# Designing a minibinder against a flavin reductase

The target is an NAD(P)H-dependent FAD/FMN reductase, or possibly one domain of it.

Target sequence: MPTLLGIHGSVTRPGRLYQALELALQSVKDEGDSISTSLLHLGDHRISFADGRPLPNFSDETESVVERVMAADMYIIATPIFRASFTGALKNLLDLVPVEGLMGKACGLLAMGATDHHYLTVDTQLRPVLAWFGAHLVPGAVYLQSRHFQDGQLADSQAISDLQSLAKAVVAMQRATADNGEMMGPSPLAAG

The site combines a helical face, bearing Glu63, Glu67, Met70 and Ala71, with loops around Pro56, Asp73, Glu100 and Asp179. The binder is an 84-residue helical minibinder.

Starting sequence: MSKEEMKAALREIIRKFNRRVDAAAEKAEGRTEAMSESVDELRHIAKWAEKYREKGNWRDLRIADGFAKRGERILKELEREVNA

Predicted starting complex, target first:
């Protein structure tokens, strides 16, 4: 059974972005009957900074978190916008993931920010990193702001529809690419 | 070459890598701490290569091959050491 992993790319307490990620994962569960979903919240785990050690040599949860990322078939990666970019915690996770671990896997992007000015931050900052890994990036991203929520719940009908469309597109891309060798691009940095 | 023939070739590359890791690890058992560290790293790589080989989609086999290629330099060095 293919696995969709939602990555909550901040260590902050679960809030509106977390709820939105849950909604996207739930929409796959509601549509589907052959996809397992789970949510990785980086704040739930003690993860070391990447320092060049092999994964088995970490004594905290670093290896098990990275192995959980590697075991998934497709992703929705969620981040708040901090300092005009995605979070340092998410970057650190990506620094720990073996280069092979995201190759050819479908990814959808979800962000939350304070202003309209940051709409393109995911496309200029996070998308290139995932493209370097060789991931299949769903076109378009969902960008949320406080105005899309009421009482901590995503309430804007267009934002809900966009999240559902993102999740559907990730599943469709996984189905189209997993067993199609012509969809694989060149290996990043000659990883072999 | 058909898609299935290409997949079979990749599976064989991964199986050969895994067999070589097992053989080298057996020869290294109980010898030095450096060899033990190399064996631990290779077994971790082989674990993931095997997990992706078992999934069996083209993408998964390419990922497994990537792991085997990353492990190759470590494995060649260990093989030289245990056969010296």
């Amino acid at each position: 059974m293919p696995t969709l992993l939602g990555i909550h790319g901040s260590v902050t307490r679960p809030g509106r972005l977390y709820q939105a990620l849950e909604l996207a994962l739930q929409s796959v569960k509601d549509e589907g009957d052959s996809i397992s979903t789970s949510l990785l919240h980086l704040g739930d785990h003690r993860i070391s900074f990447a320092d060049g050690r092999p994964l088995p040599n970490f004594s905290d949860e670093t290896e098990s978190v990275v192995e959980r990322v590697m075991a998934a078939d497709m992703y929705i990666i969620a981040t708040p916008i901090f300092r005009a970019s995605f979070t340092g915690a998410l970057k650190n996770l990506l620094d720990l993931v073996p280069v092979e671990g995201l190759m050819g896997k479908a990814c959808g992007l979800l962000a939350m920010g304070a202003t309209d000015h940051h709409y393109l931050t995911v496309d200029t900052q996070l998308r290139p990193v995932l493209a370097w890994f060789g991931a299949h990036l769903v076109p378009g991203a969902v960008y949320l702001q406080s105005r899309h929520f009421q009482d901590g719940q995503l309430a804007d009908s267009q934002a809900i529809s966009d999240l559902q469309s993102l999740a559907k597109a990730v599943v469709a891309m996984q189905r189209a690419t997993a067993d199609n060798g012509e969809m694989m691009g060149p290996s990043p940095l000659a990883a072999g | 070459m058909s898609k299935e023939e290409m997949k079979a070739a990749l599976r064989e590359i991964i199986r050969k890598f895994n067999r070589r890791v097992d053989a080298a690890a057996e020869k290294a058992e109980g010898r030095t701490e450096a060899m033990s560290e190399s064996v631990d790293e290779l077994r971790h790589i082989a674990k993931w290569a095997e997990k992706y080989r078992e999934k069996g989609n083209w993408r998964d086999l390419r990922i497994a091959d990537g792991f085997a290629k990353r492990g190759e330099r470590i494995l060649k060095e260990l093989e030289r050491e245990v056969n010296a």

All structures and binding effects described here are computed, not measured. Each candidate adds one edit to the best design so far and is compared with it.

## The central helical face and its neighboring loops

The Gly66His form of the binder is predicted to grip the target about as tightly as the starting design. Gly66, in binder helix 3, only grazes target Glu100, whereas histidine reaches both Glu100 and Met103. Elsewhere, binder His44 gains contact with target Leu55, but binder Arg62 loses its hydrogen bond to the target's Gly185 backbone. Gains and losses may cancel, and glycine stays.

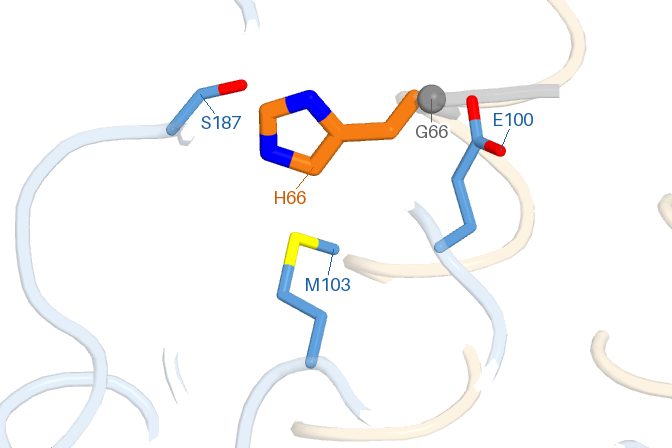
Gly66His near target Glu100, Met103 and Ser187, with the old side chain in gray, the new one in orange and target residues in blue. The close-ups each come from a single predicted structure, whose polar contacts are dashed; some don't hold up in repeat predictions, and the text doesn't count them.

His44Phe, in helix 2, is a predicted improvement on the starting design. Histidine touches target Pro56 and hydrogen-bonds to Glu63. Phenylalanine gives up that bond but lies against Leu55, Pro56, Glu63, Glu67 and Met70. Covering this largely nonpolar patch appears to be worth more than the polar interaction, and Phe44 is carried forward.

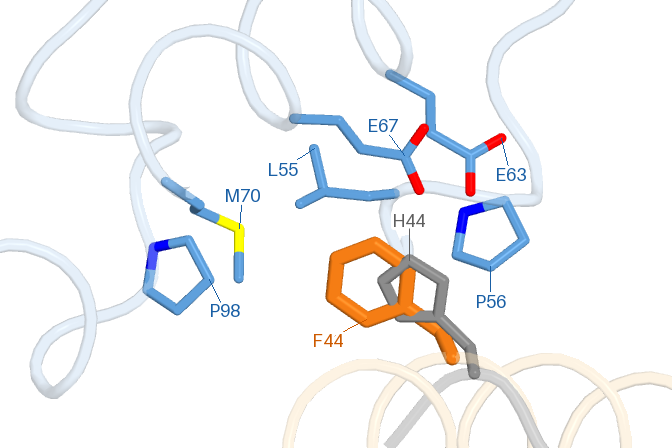
His44Phe with target Leu55, Pro56, Glu63, Glu67 and Met70.

Candidate Arg70Lys behaves in the model much like the best design so far. Both side chains extend from helix 3 to form a salt bridge with target Glu100, and lysine also rests against that residue. The charge pairing is preserved, and arginine stays.

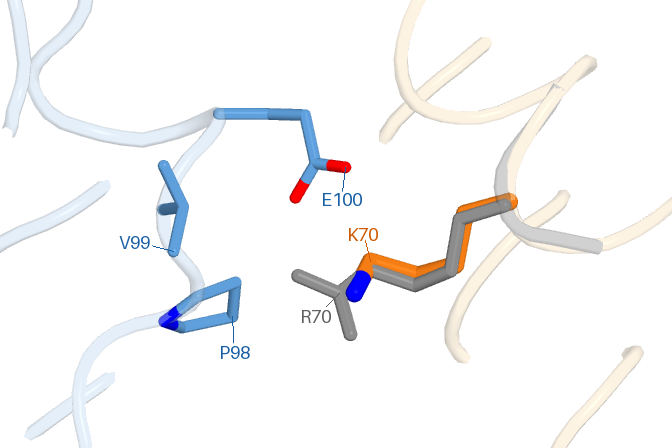
Arg70Lys with target Pro98, Val99 and Glu100.

## The acidic residues around the site

Lys3Tyr, in helix 1, makes the predicted interaction neither stronger nor weaker. Lysine forms a salt bridge with target Asp179 and a hydrogen bond to its backbone. Tyrosine loses both and only brushes Glu182, which suggests that these bonds contribute little. The edit is not kept.

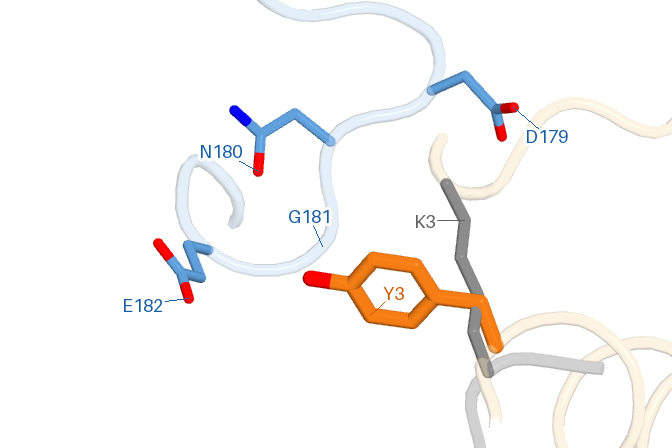
Lys3Tyr with target Asp179 and Glu182.

For Arg70Glu, the computed verdict is neutral for binding. The salt bridge with target Glu100 gives way to a pairing of like charges, while the glutamate gains contact with Leu189. Since even charge reversal is tolerated, the bridge seems dispensable, perhaps because water screens these charges. Arg70 remains.

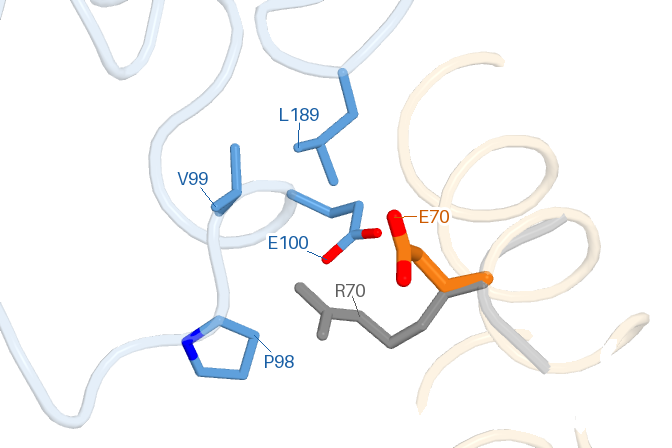
Arg70Glu with target Glu100 and Leu189.

With Lys55Arg, in helix 2, the binder is expected to bind about as tightly as before. Arginine preserves lysine's hydrogen bond to the target's Ala71 backbone and its salt bridge with Asp73, though it also approaches the positive charge of target Lys105. Either basic residue appears to serve, and lysine stays.

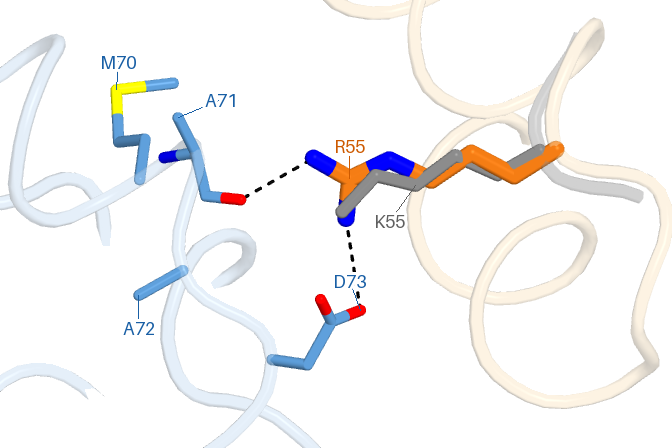
Lys55Arg with target Ala71 and Asp73.

The Arg59Lys form is predicted to hold the target less tightly. Arg59, in helix 3, forms a salt bridge with target Asp73, hydrogen-bonds to Gln174 and the backbones of Asp73 and Ala178, and nestles among Gly104, Lys105, Ala178 and Met184. Lysine bonds instead to Thr177 and the Gly104 backbone, leaving Asp73 behind. Binder Lys55 also loses its bond to target Ala71. Positive charge alone seems insufficient without the reach and spread of arginine's guanidinium group, so Arg59 stays.

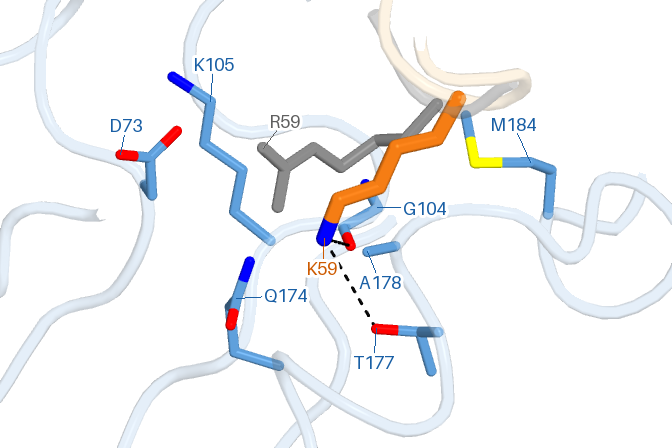
Arg59Lys with target Asp73, Gly104, Gln174, Thr177 and Ala178.

Arg59Glu is a predicted regression from the best design so far. Glutamate keeps contact with target Gly104 and Ala178, including the backbone hydrogen bond to the latter, but cannot pair with Asp73. Binder Lys55 again lets go of target Ala71, and new contacts from binder Arg62 do not compensate. Both replacements thus point to the value of arginine's hold on Asp73, and Arg59 is retained.

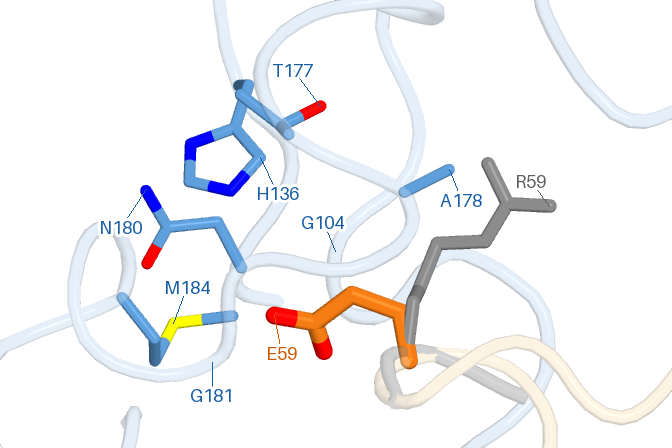
Arg59Glu with target Gly104, Ala178 and Met184.

## Around target Met70

Candidate Phe67Met behaves as an improved binder in the model. Phenylalanine, in helix 3, contacts target Met70, Pro98 and Glu100, and methionine keeps only Met70 and Glu100. Meanwhile, binder Tyr52 settles against target Met70, and binder Arg59 loses its bond to Gln174. The contacts alone do not explain the gain, although a flexible side chain may let the surfaces fit more comfortably. Met67 is carried forward.

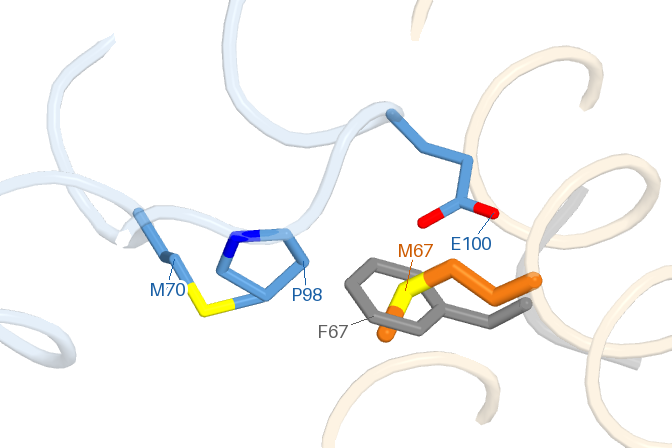
Phe67Met with target Met70, Pro98 and Glu100.

Relative to the best design so far, Trp48Gln leaves the predicted interaction essentially unchanged. Tryptophan, in helix 2, hydrogen-bonds to target Glu67 and lies across Glu67, Met70 and Ala71. Glutamine covers less surface but preserves the hydrogen bond and the Met70 contact, which may be all this position needs. Trp48 stays.

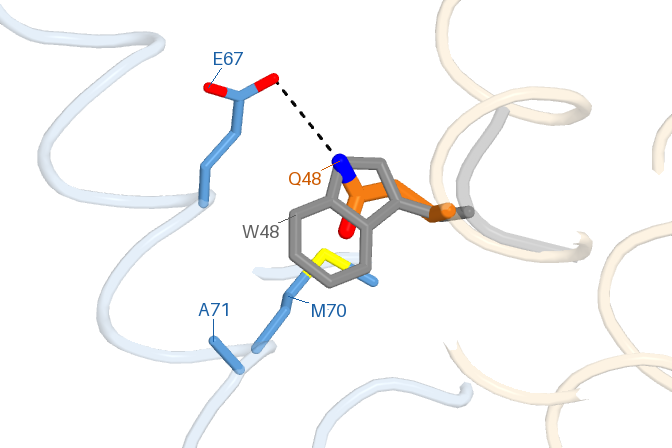
Trp48Gln with target Glu67, Met70 and Ala71.

## The target loop from Asp179 to Leu189

Lys3Arg is computed to be neutral for binding. Arginine reproduces lysine's salt bridge and backbone hydrogen bond with target Asp179 and lies more closely against it. Together with the tyrosine result, this suggests that position 3 has little influence. Lysine remains.

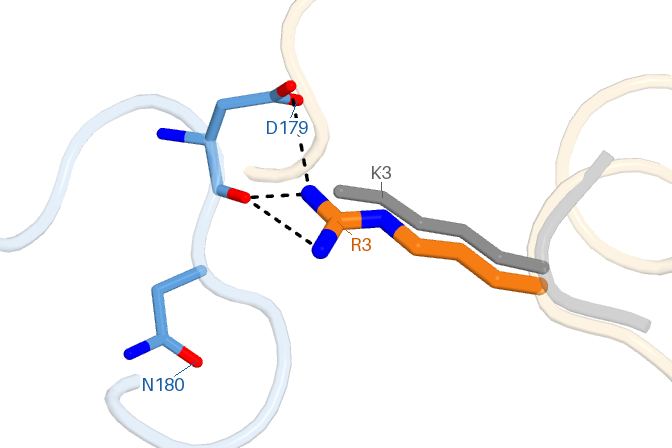
Lys3Arg with target Asp179 and Asn180.

With Arg62Met, in helix 3, binding is expected to be about as tight as before. Arginine rests against target Met184, and methionine does the same without a charge. The contact probably depends on the nonpolar length of the side chain. The edit is not kept.

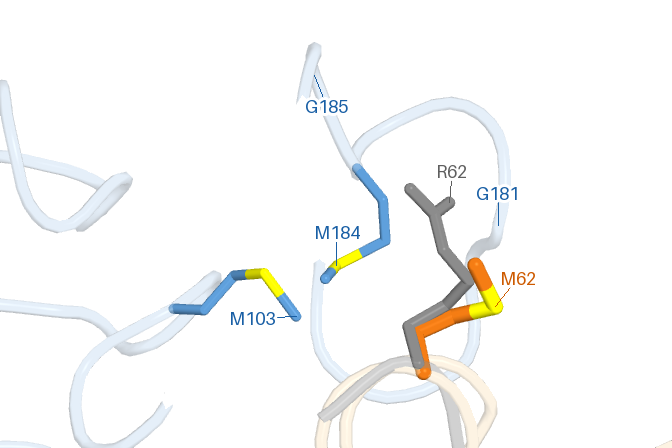
Arg62Met with target Met103 and Met184.

The Arg62Lys form is predicted to grip the target about as tightly as the best design so far. Lysine also lays its hydrocarbon chain against target Met184, supporting the idea that the end group matters little here. Arg62 stays.

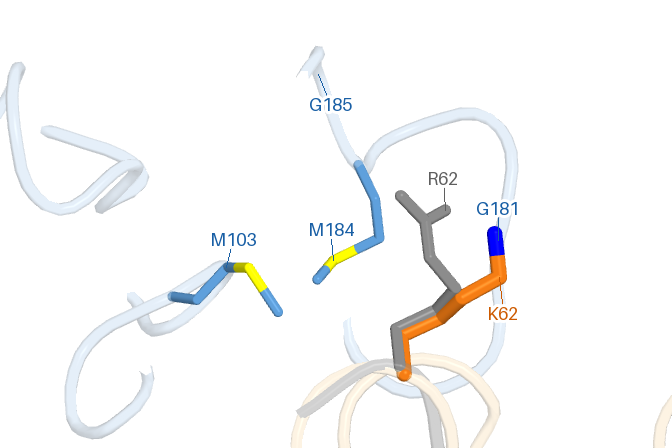
Arg62Lys with target Met103 and Met184.

Gly66His, now made alongside Phe44 and Met67, is a predicted improvement. Where glycine scarcely reaches target Glu100, histidine contacts Glu100, Met103 and Leu189 and hydrogen-bonds to Glu100 and Ser187. Some contacts lapse, including binder Lys7 with target Asp179 and binder Met67 with target Met70. The histidine's hydrogen bonds were absent when the same edit was neutral, so the intervening changes may allow it a better position. His66 is carried forward.

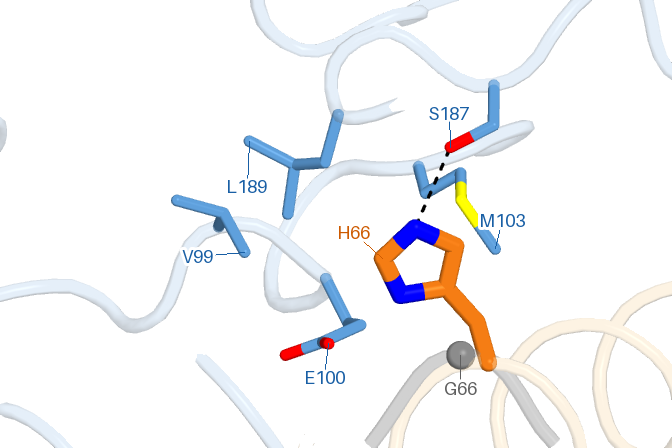
Gly66His with target Glu100, Met103, Ser187 and Leu189.

## From target Met70 to Pro54

Candidate Met67Tyr behaves in the model as a severely compromised binder. Methionine now touches only target Glu100, and tyrosine adds Met70. Farther away, however, binder Glu37 and Glu41 leave target Pro54, and binder Lys47 loses its salt bridge with target Glu63. A rigid ring, here enlarged by a hydroxyl, may shift the binder on the target, consistent with methionine's earlier advantage over phenylalanine. Met67 stays.

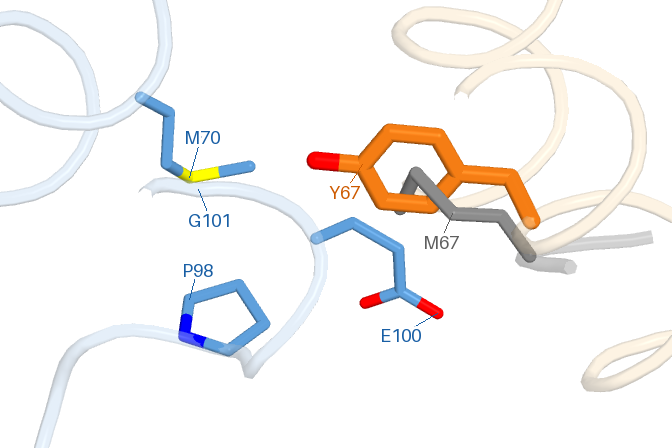
Met67Tyr with target Met70, Pro98 and Glu100.

Phe44Glu makes the predicted interaction much weaker. Phenylalanine covers target Leu55, Pro56, Glu67 and Met70. Glutamate keeps only Pro56 and brings a negative charge close to Glu63 and Glu67. Binder Trp48 also loses its bond to target Glu67, and binder Glu37 and Glu41 leave target Pro54. Lost nonpolar burial and charge repulsion probably act together, and Phe44 is retained.

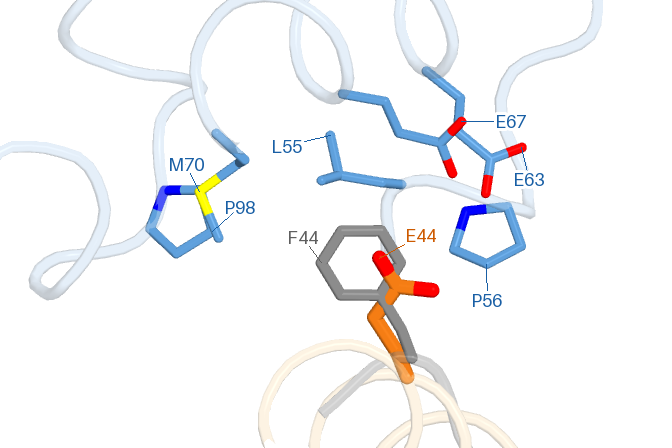
Phe44Glu with target Leu55, Pro56, Glu63, Glu67 and Met70.

For Glu54Lys, in helix 2, the computed verdict is destabilizing for binding. Neither side chain makes lasting contact with the target. Binder Glu37 loses touch with target Pro54 and binder Arg70 with target Val99, while binder Lys7 regains its bridge to target Asp179. These indirect changes offer no clear explanation. Glu54 stays.

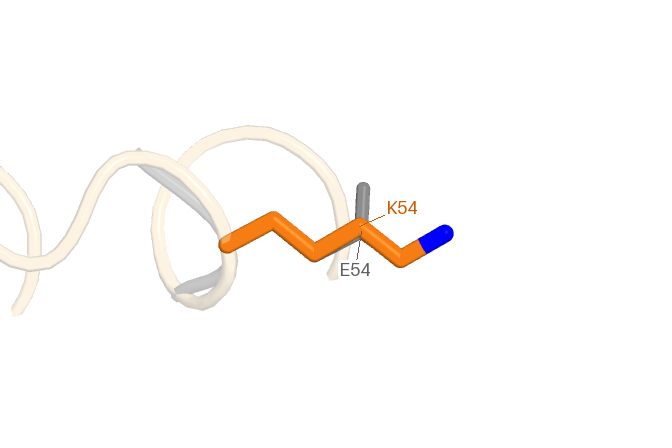
Glu54Lys, with no target residue close enough to be drawn.

With Glu41Arg, also in helix 2, the binder is expected to bind less tightly. Arginine keeps glutamate's contact with target Pro54 and adds a hydrogen bond to the Gly52 backbone. However, binder Lys47 loses its bridge to target Glu63, and binder Arg70 leaves target Val99. The cause is uncertain, but the new local bond may come at a cost to the wider fit. Glu41 remains.

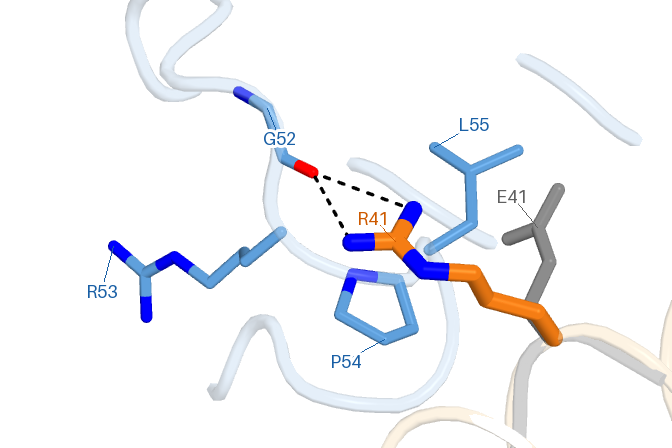
Glu41Arg with target Gly52, Arg53 and Pro54.

## What this target wants from a binder

The best design overall combines His44Phe, Phe67Met and Gly66His. It is predicted to bind far better than the starting design, and its interface is modelled with confidence.

Final sequence: MSKEEMKAALREIIRKFNRRVDAAAEKAEGRTEAMSESVDELRFIAKWAEKYREKGNWRDLRIADHMAKRGERILKELEREVNA

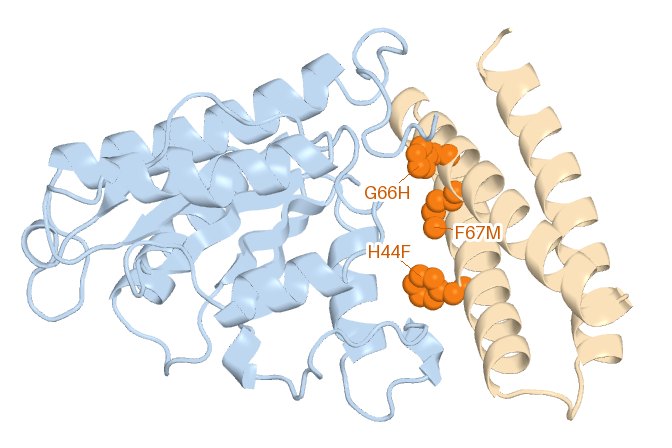
The final complex, with the target in pale blue, the binder in pale orange and the side chains that differ from the start as orange spheres.

The predictions favor a nonpolar ring at binder position 44, covering target Leu55, Pro56 and Met70, and arginine at 59, engaging target Asp73. They favor flexible methionine at 67 and, once Phe44 and Met67 are present, histidine at 66 to bond with target Glu100 and Ser187.

Other binder positions appear more forgiving. Position 48 accepts tryptophan or glutamine as a partner for target Glu67, position 55 accepts either lysine or arginine, and position 62 accepts each long side chain tried against target Met184. The salt bridges from positions 3 and 70 can be given up at little predicted cost.

The predictions argue against negative charge at binder position 44, lysine or glutamate at 59, and aromatic rings at 67, especially tyrosine. They also favor leaving binder Glu41 and Glu54 acidic, since the basic replacement tried at each weakens modelled binding.